Our target was the lysozyme inhibitor LprI-like N-terminal domain-containing protein from Oceanospirillales.

Target sequence: MNKMISLLFAFVSLSAFATDAAPDCQNATTTMEINQCALLQLEMAEAEMYRYLDAALNDHEADASLVESIQLAQEAWEGYREAHCDAVYTQWRDGTIRGVMSLSCKKQLTQARTHTLWASFLITMEGESSLPEPEH

Starting minibinder sequence: PSLRRAQESLELTPADYPQLVAYLARNNPEVRELYERGGPYSEDDKRIIIRAFFKTILGIDAFDDD

Predicted complex (target, then binder):
């Protein structure tokens, strides 16, 4: 019974969807849908950033001082993102789009952070990166 | 999706359009032209601004052409 339900669910899920793109934000027209889309895009950017952060920590795992420094830099950057995008939220305080502008601010900074992590810690002087240059 | 419906959902004020134009002009050539020209913004101008807003902020580029 549970296995049959899971099998049907897996078939529908796998057969119906051949895309790895973001959820269909193209149909977001209400304020709620627009904000949900902005939040989802931020969450995807954060997941990608943490994937690159984890790779950086793993690539340097034998150097405990560097690992600690990368983690401290990440913590400081997270504080910066919060403060900067709070300023963006304040900049748009009189509009209905203040939430979307703040979420977009966080997404853009997070995407830039991912690229910085890649460039700083995932490219060696001698060779290739374990992860590709982030797409922007 | 309907660009008009999306625009109505945002509930933008007249003051929001110059602020959006200034914000969007750097990365959107059509909005840069509006920035350089200045207001007032026609309904066609507002369609350009709103389309650019969704593209830049949300990565949405598939609005119906009315």
């Amino acid at each position: 019974m549970n296995k049959m339900i899971s099998l049907l669910f897996a078939f529908v899920s796998l057969s119906a969807f051949a895309t790895d793109a973001a959820p269909d934000c193209q149909n977001a027209t209400t304020t709620m849908e627009i904000n949900q889309c902005a939040l989802l895009q931020l969450e995807m950017a954060e997941a990608e950033m943490y994937r690159y952060l984890d790779a950086a920590l793993n690539d340097h795992e034998a150097d405990a001082s560097l690992v600690e420094s990368i983690q401290l830099a990440q913590e400081a950057w997270e504080g910066y993102r919060e403060a900067h995008c709070d300023a963006v939220y304040t900049q748009w305080r009189d509009g209905t789009i203040r939430g979307v502008m703040s979420l977009s601010c966080k997404k853009q900074l997070t995407q830039a952070r991912t690229h910085t992590l890649w460039a700083s810690f995932l490219i060696t002087m001698e060779g290739e990166s374990s992860l590709p240059e982030p797409e922007h | 999706p309907s660009l008009r419906r999306a625009q109505e959902s945002l509930e933008l004020t007249p003051a929001d359009y110059p602020q959006l134009v200034a914000y969007l002009a750097r990365n959107n050539p059509e909005v840069r032209e509006l920035y350089e020209r200045g207001g007032p913004y026609s309904e066609d101008d507002k369609r350009i601004i709103i389309r650019a807003f969704f593209k830049t902020i949300l990565g949405i580029d598939a609005f119906d052409d009315d």

Every structure and every effect on binding here was predicted by computation, not measured.

We began with the binder mutations L20N and I60L. L20 lay against the target's W92 and I97, and I60 against its C25. The predicted outcome was a loss of binding. This candidate could not be placed reliably, though a polar asparagine plausibly suited that hydrophobic patch poorly.

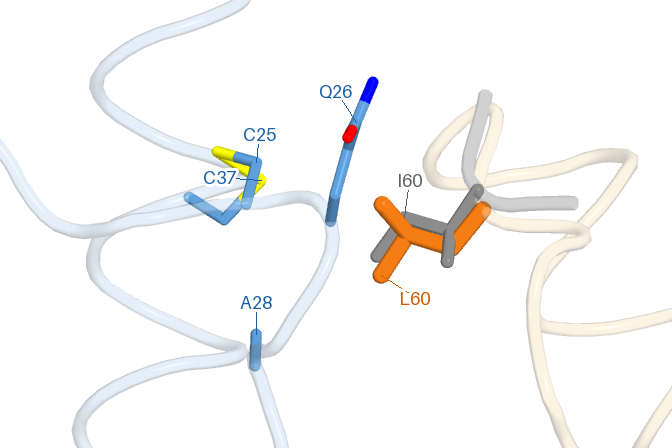
I60L near target C25, Q26, A28 and C37, with the old side chain gray, the new one orange and target residues blue. Only one of the repeated predictions is pictured each time, with dashes for its possible hydrogen bonds; only those that persist from model to model count as bonds in the text.

Next, I60L was paired with L58H, at a helix 4 leucine touching target I34 and A38. The pair was predicted to be unfavorable for binding. H58 kept those neighbors and added C37 but lost a backbone hydrogen bond to target Q41, while L60 shifted to target Q26. Histidine may have been too polar here.

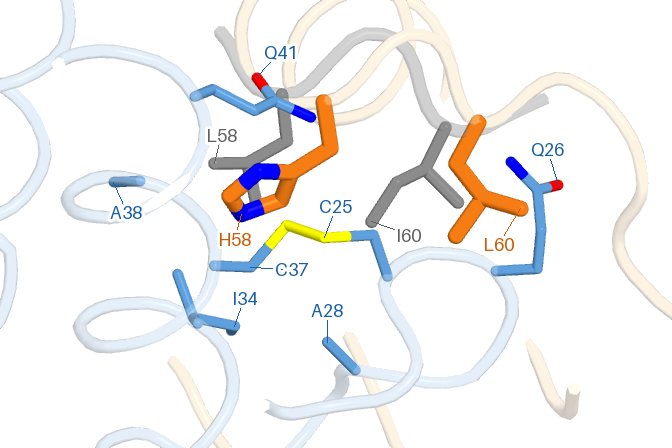
L58H and I60L near target C25, Q26, I34, A38 and Q41.

L58N came with F53L, which replaced a helix 4 ring resting on target I97. Looking at these two, the computed binding verdict was unfavorable. No dependable arrangement emerged, perhaps because both mutations removed hydrophobic surface.

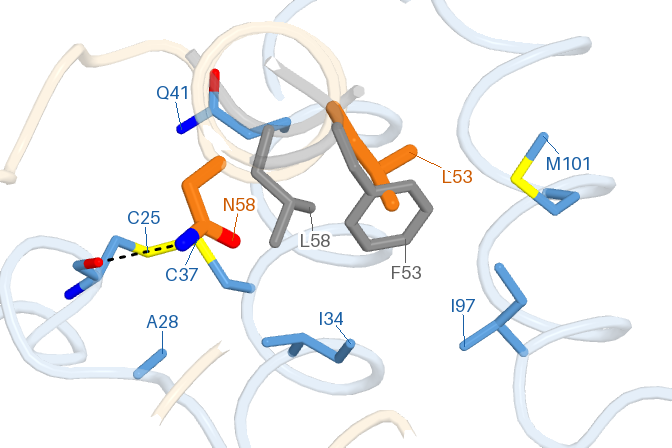
L58N and F53L near target I34, Q41, I97 and M101.

F54Y added a hydroxyl to the neighboring ring, which touched target I34. Once it was made, the modelled interaction was greatly strengthened, and this candidate became the parent, our best design so far. Y54 still met I34 and now hydrogen-bonded to the target's A28 backbone, so the hydroxyl probably added an anchor at little cost. Binder D16 also engaged target G95 and T96, although some hydrogen bonds from binder helix 1 disappeared.

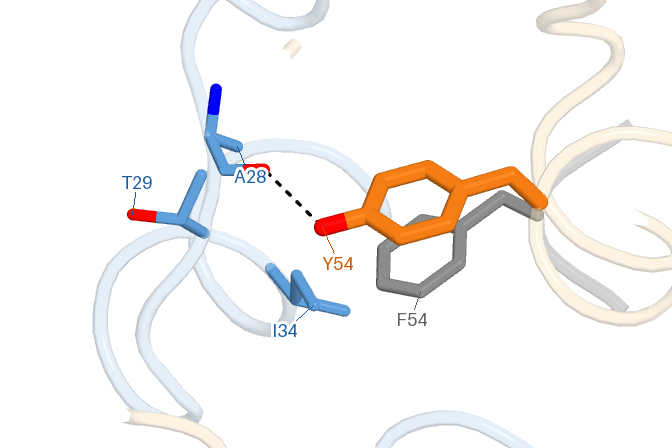
F54Y near target A28, T29 and I34.

Then came S9G and G39P. S9, in helix 1, touched target T30 and hydrogen-bonded to the T29 backbone, while G39 sat in a loop without lasting target contact. Following these mutations, the complex showed much improved predicted binding, and both were carried forward. G9 formed a backbone-to-backbone hydrogen bond with target T31. Glycine may have allowed a closer approach, or proline may have stiffened its loop; neither was tested alone.

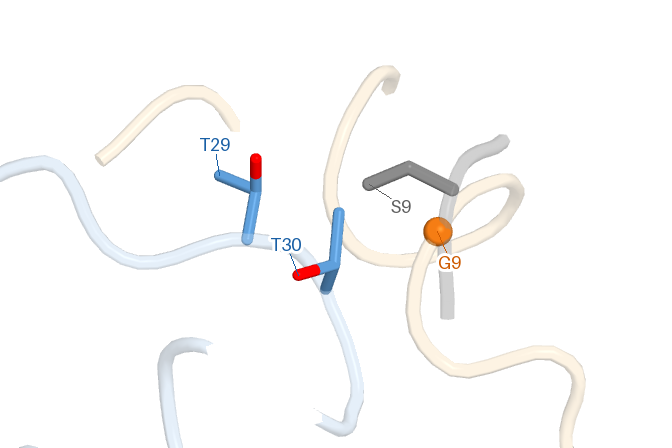
S9G near target T29 and T30.

Q7L changed a helix 1 residue with no persistent target partner, and A62N a loop residue whose backbone hydrogen-bonded to target Q26. The predicted outcome was no real change in binding, so the parent stayed. L7 found no partner and N62 kept the bond, which needed no particular side chain.

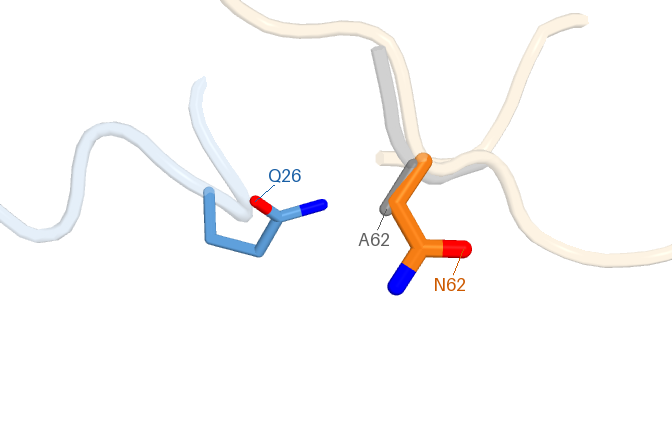
A62N near target Q26.

R5E reversed a helix 1 charge lying against target T29, and I60F enlarged the residue touching target C25. Together they were predicted to be unfavorable. E5 only grazed T29, F60 moved to target Q26, and binder G9 lost its hydrogen bond. A loosened helix 1 or an ill-fitting ring could have been responsible.

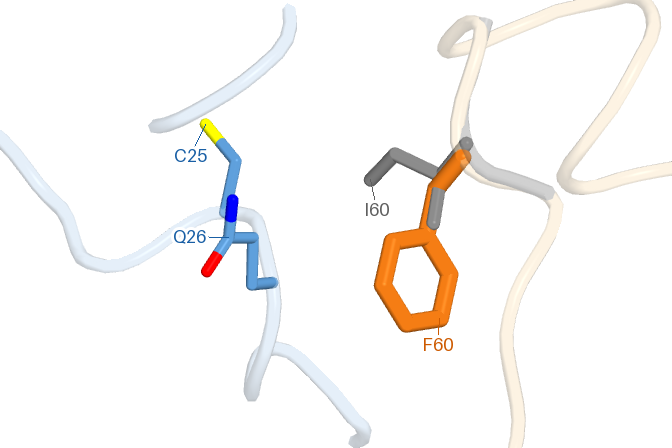
I60F near target C25 and Q26.

We then tried A62E, at the residue bonded to target Q26, with T13V. That loop threonine touched target G95 and hydrogen-bonded to the D94 backbone. Looking at the pair, the computed verdict was neutral, and neither was kept. E62 retained its backbone bond, while V13, lacking a hydroxyl, merely brushed the target loop. The threonine's bond was apparently dispensable.

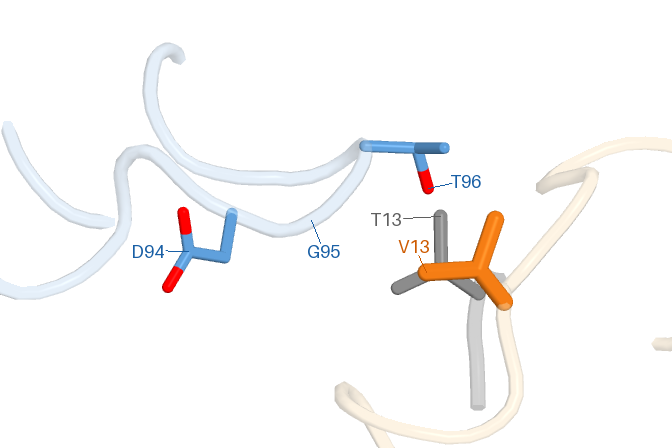
T13V near target D94, G95 and T96.

Q7R put a positive charge where glutamine had no regular target contact. Once it was made, the modelled interaction remained about as in the parent, which we retained. Arginine found no partner either, suggesting a tolerant position.

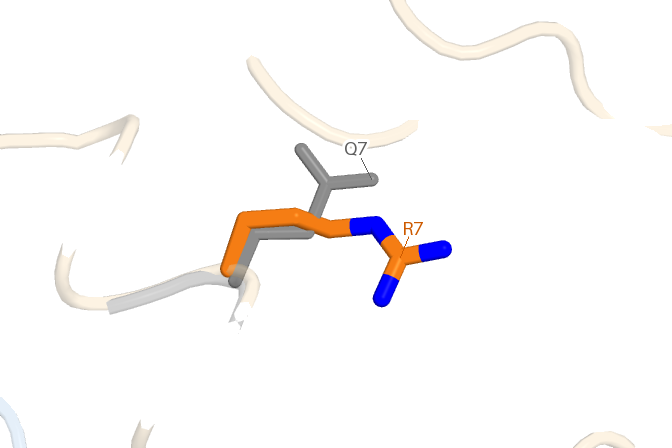
Q7R, with no target residue close enough to draw.

L10V shortened a helix 1 leucine that touched target T30 and I34 and hydrogen-bonded through its backbone to T31 and T96. Following this mutation, the complex showed severely impaired predicted binding. V10 kept I34 and T31 and gained a backbone bond to target T29, but lost T30 and T96. Leucine's reach and shape probably helped it bridge two stretches of the target.

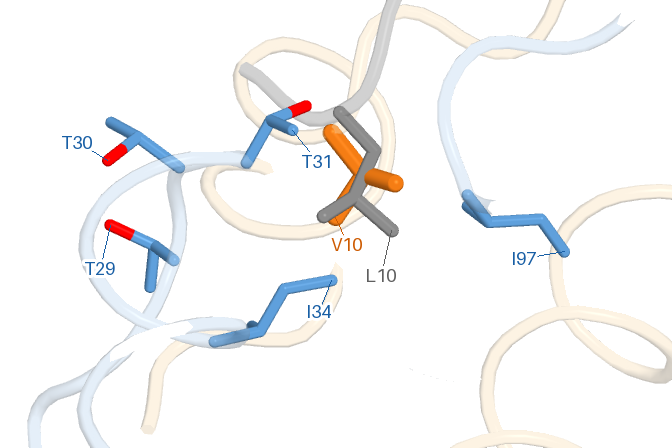
L10V near target T29, T30, T31, I34 and I97.

G9L, again with A62E, added bulk at the glycine bonded to target T31. The predicted outcome was a large loss of binding. L9 touched target T29, T30 and I34, but the T31 bond vanished, and binder R5 and A6 left T29. E62 kept its Q26 bond and had seemed harmless earlier, so the likelier cause was leucine displacing helix 1.

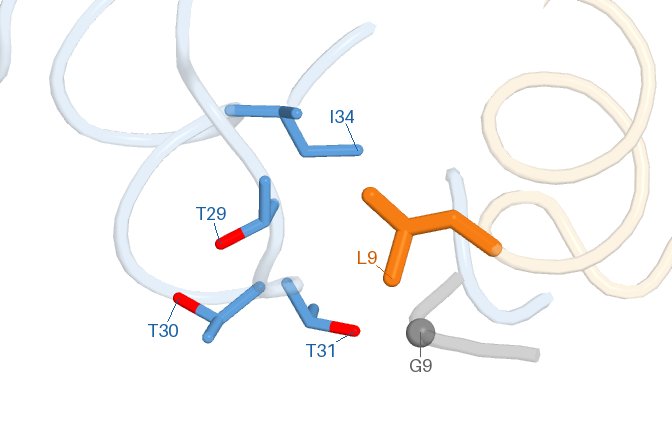
G9L near target T29, T30, T31 and I34.

A62E was also combined with F53L, whose original ring now spanned target I34, I97 and V100. This combination was predicted to be unfavorable. E62 again held its bond, but L53 reached only I97, which binder L20 no longer touched. Leucine was probably too small to fill that hydrophobic space.

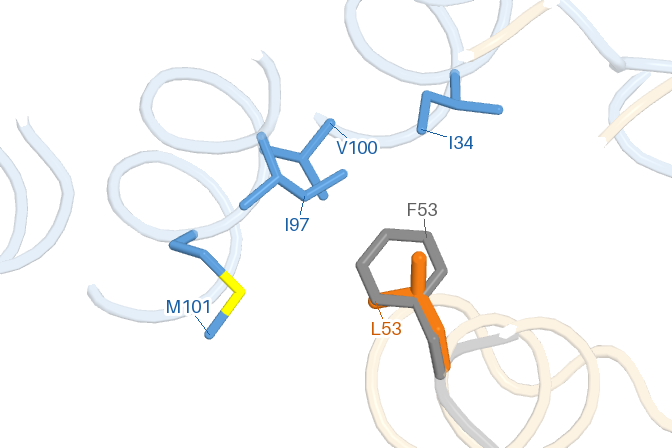
F53L near target I34, I97, V100 and M101.

L10Y replaced the leucine against target T30 and I34, while A15M lengthened a helix 2 alanine that skimmed target D94. Looking at these mutations, the computed verdict was strongly unfavorable. Y10 was left with only a faint touch on target T96, and M15 had no lasting contact. Alongside the valine result, this suggested that position 10 needed a close fit rather than simply more bulk.

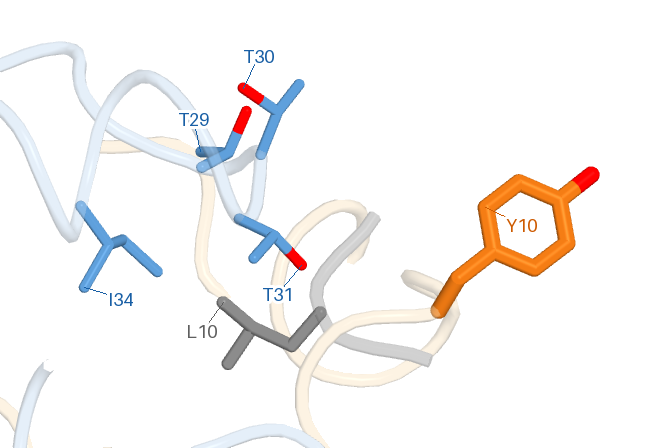
L10Y near target T29, T30, T31 and I34.

D16W changed the helix 2 aspartate that touched target G95 and hydrogen-bonded to the T96 backbone, and F53V shrank the ring spanning target I34, I97 and V100. Once both were made, the modelled interaction was badly undermined. W16 lay against target W92 and D94 without that bond, and V53 lost its partners. Either the missing polar anchor or the emptied hydrophobic space could have accounted for it.

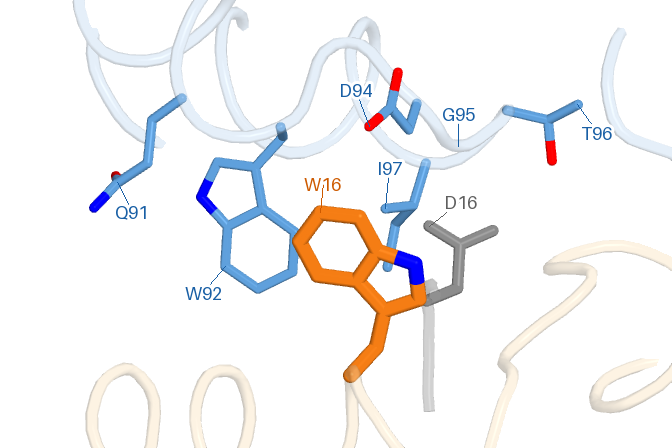
D16W near target W92, D94, G95, T96 and I97.

D16H altered the same aspartate, accompanied by A15S at the alanine near target D94. Following these mutations, predicted binding was greatly impaired. S15 had no stable contact, and H16 traded G95 and the T96 bond for target W92 and I97. A ring probably could not mimic a compact carboxylate accepting a backbone hydrogen bond.

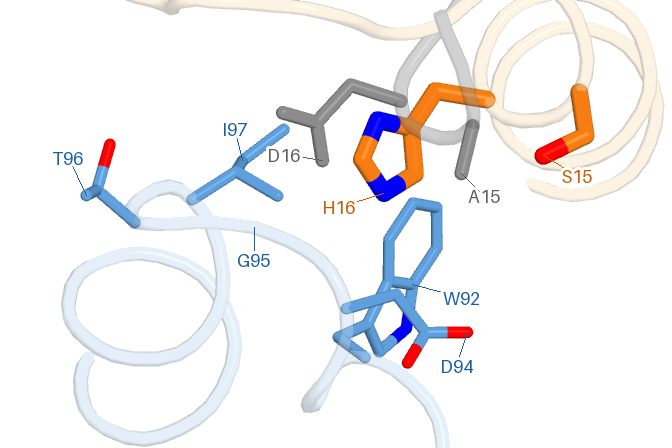
D16H and A15S near target W92, D94, G95, T96 and I97.

A15V enlarged that lightly touching alanine, and P18K replaced a helix 2 proline with no lasting target contact. The predicted outcome was a gain in binding, and this candidate became the parent. V15 settled against target D94, K18 stayed unengaged, and binder D16 gained contact with target T96, although G9 and L10 lost their bonds to target T31 and T96, respectively. Valine may have fitted better, or removing proline may have relaxed the helix.

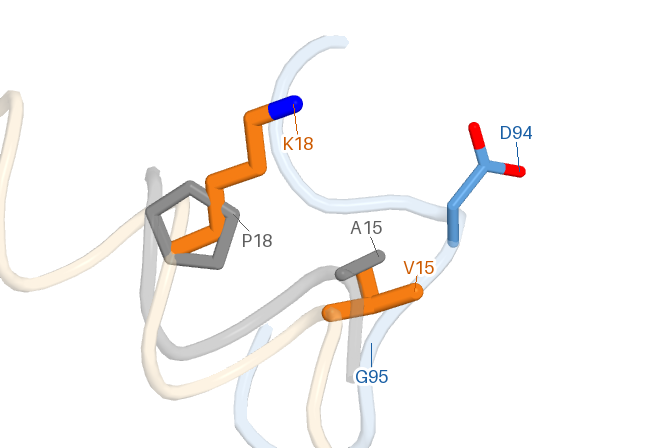
A15V and P18K near target D94 and G95.

Y17F removed a hydroxyl from a helix 2 residue without a consistent target partner. It was predicted to be neutral and was not kept. F17 stayed unengaged too, so the hydroxyl presumably contributed little.

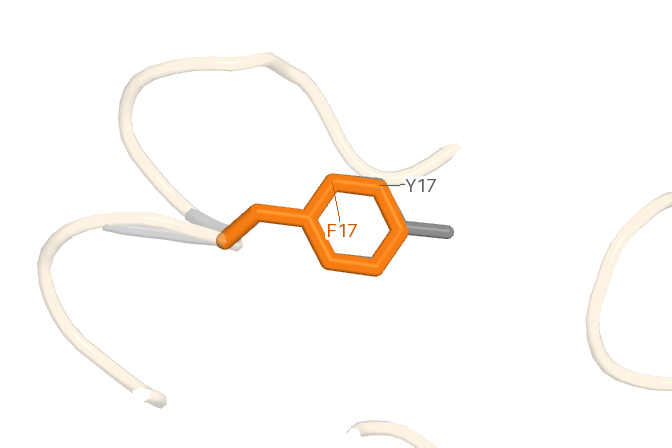
Y17F, with no target residue close enough to draw.

P1G replaced the terminal proline touching target Q26, and D16E lengthened the aspartate set against target G95 and hydrogen-bonded to T96. Looking at the pair, the computed verdict was strongly unfavorable. G1 hydrogen-bonded to target N27, and E16 kept its bonds and added one to the target's I97 backbone, while binder V15 left D94. These contacts did not readily explain so large a loss.

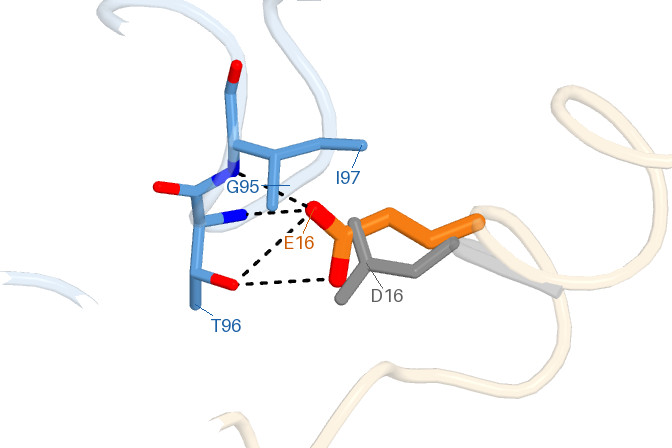
D16E near target G95, T96 and I97.

D16N removed that aspartate's charge, and L58Y put a ring in place of the leucine against target I34, C37 and A38. Once they were made, the modelled interaction was severely undermined. With no trustworthy structure, we could not separate a weakened anchor from possible crowding by tyrosine.

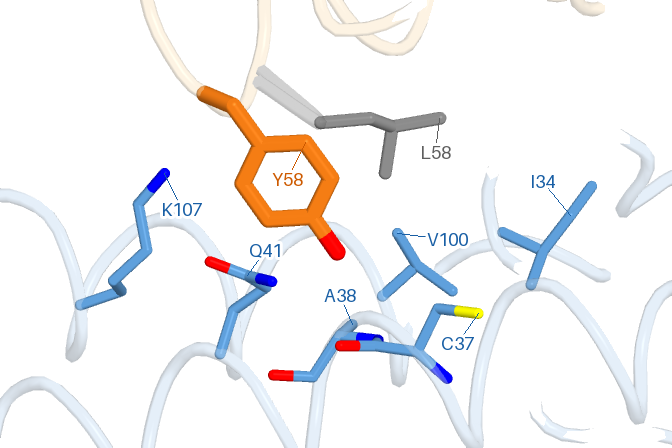
L58Y near target I34, C37, A38 and Q41.

The best design overall carried S9G, A15V, P18K, G39P and F54Y. It had a confidently modelled interface and far better predicted binding than the start.

Final sequence: PSLRRAQEGLELTPVDYKQLVAYLARNNPEVRELYERGPPYSEDDKRIIIRAFYKTILGIDAFDDD

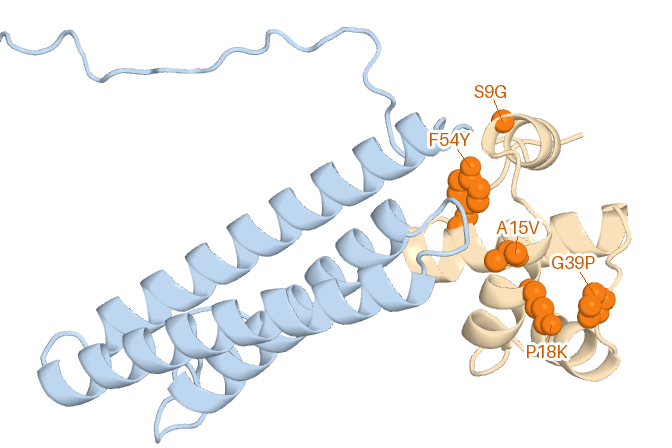
The final complex, with the target pale blue, the binder pale orange and side chains that differ from the start as orange spheres.

For this target, the predictions favored well-fitted hydrophobic side chains: binder L10, F53 and L58 around target I34, and binder L20 and Y23 against target W92, with Y23 and I57 also covering target M101. They favored polar anchors to the target's loops, from tyrosine at binder position 54 to the A28 backbone and from aspartate at 16 to T96. Glycine at 9 and valine at 15 were favored too, though only in paired mutations, while positions 7, 17 and 62 appeared tolerant.

The predictions argued against bulk at binder position 9, resizing L10, shrinking F53, making L20 or L58 polar, and replacing D16 or I60. Of those warnings, only the one against shortening L10 rested on a mutation tested alone.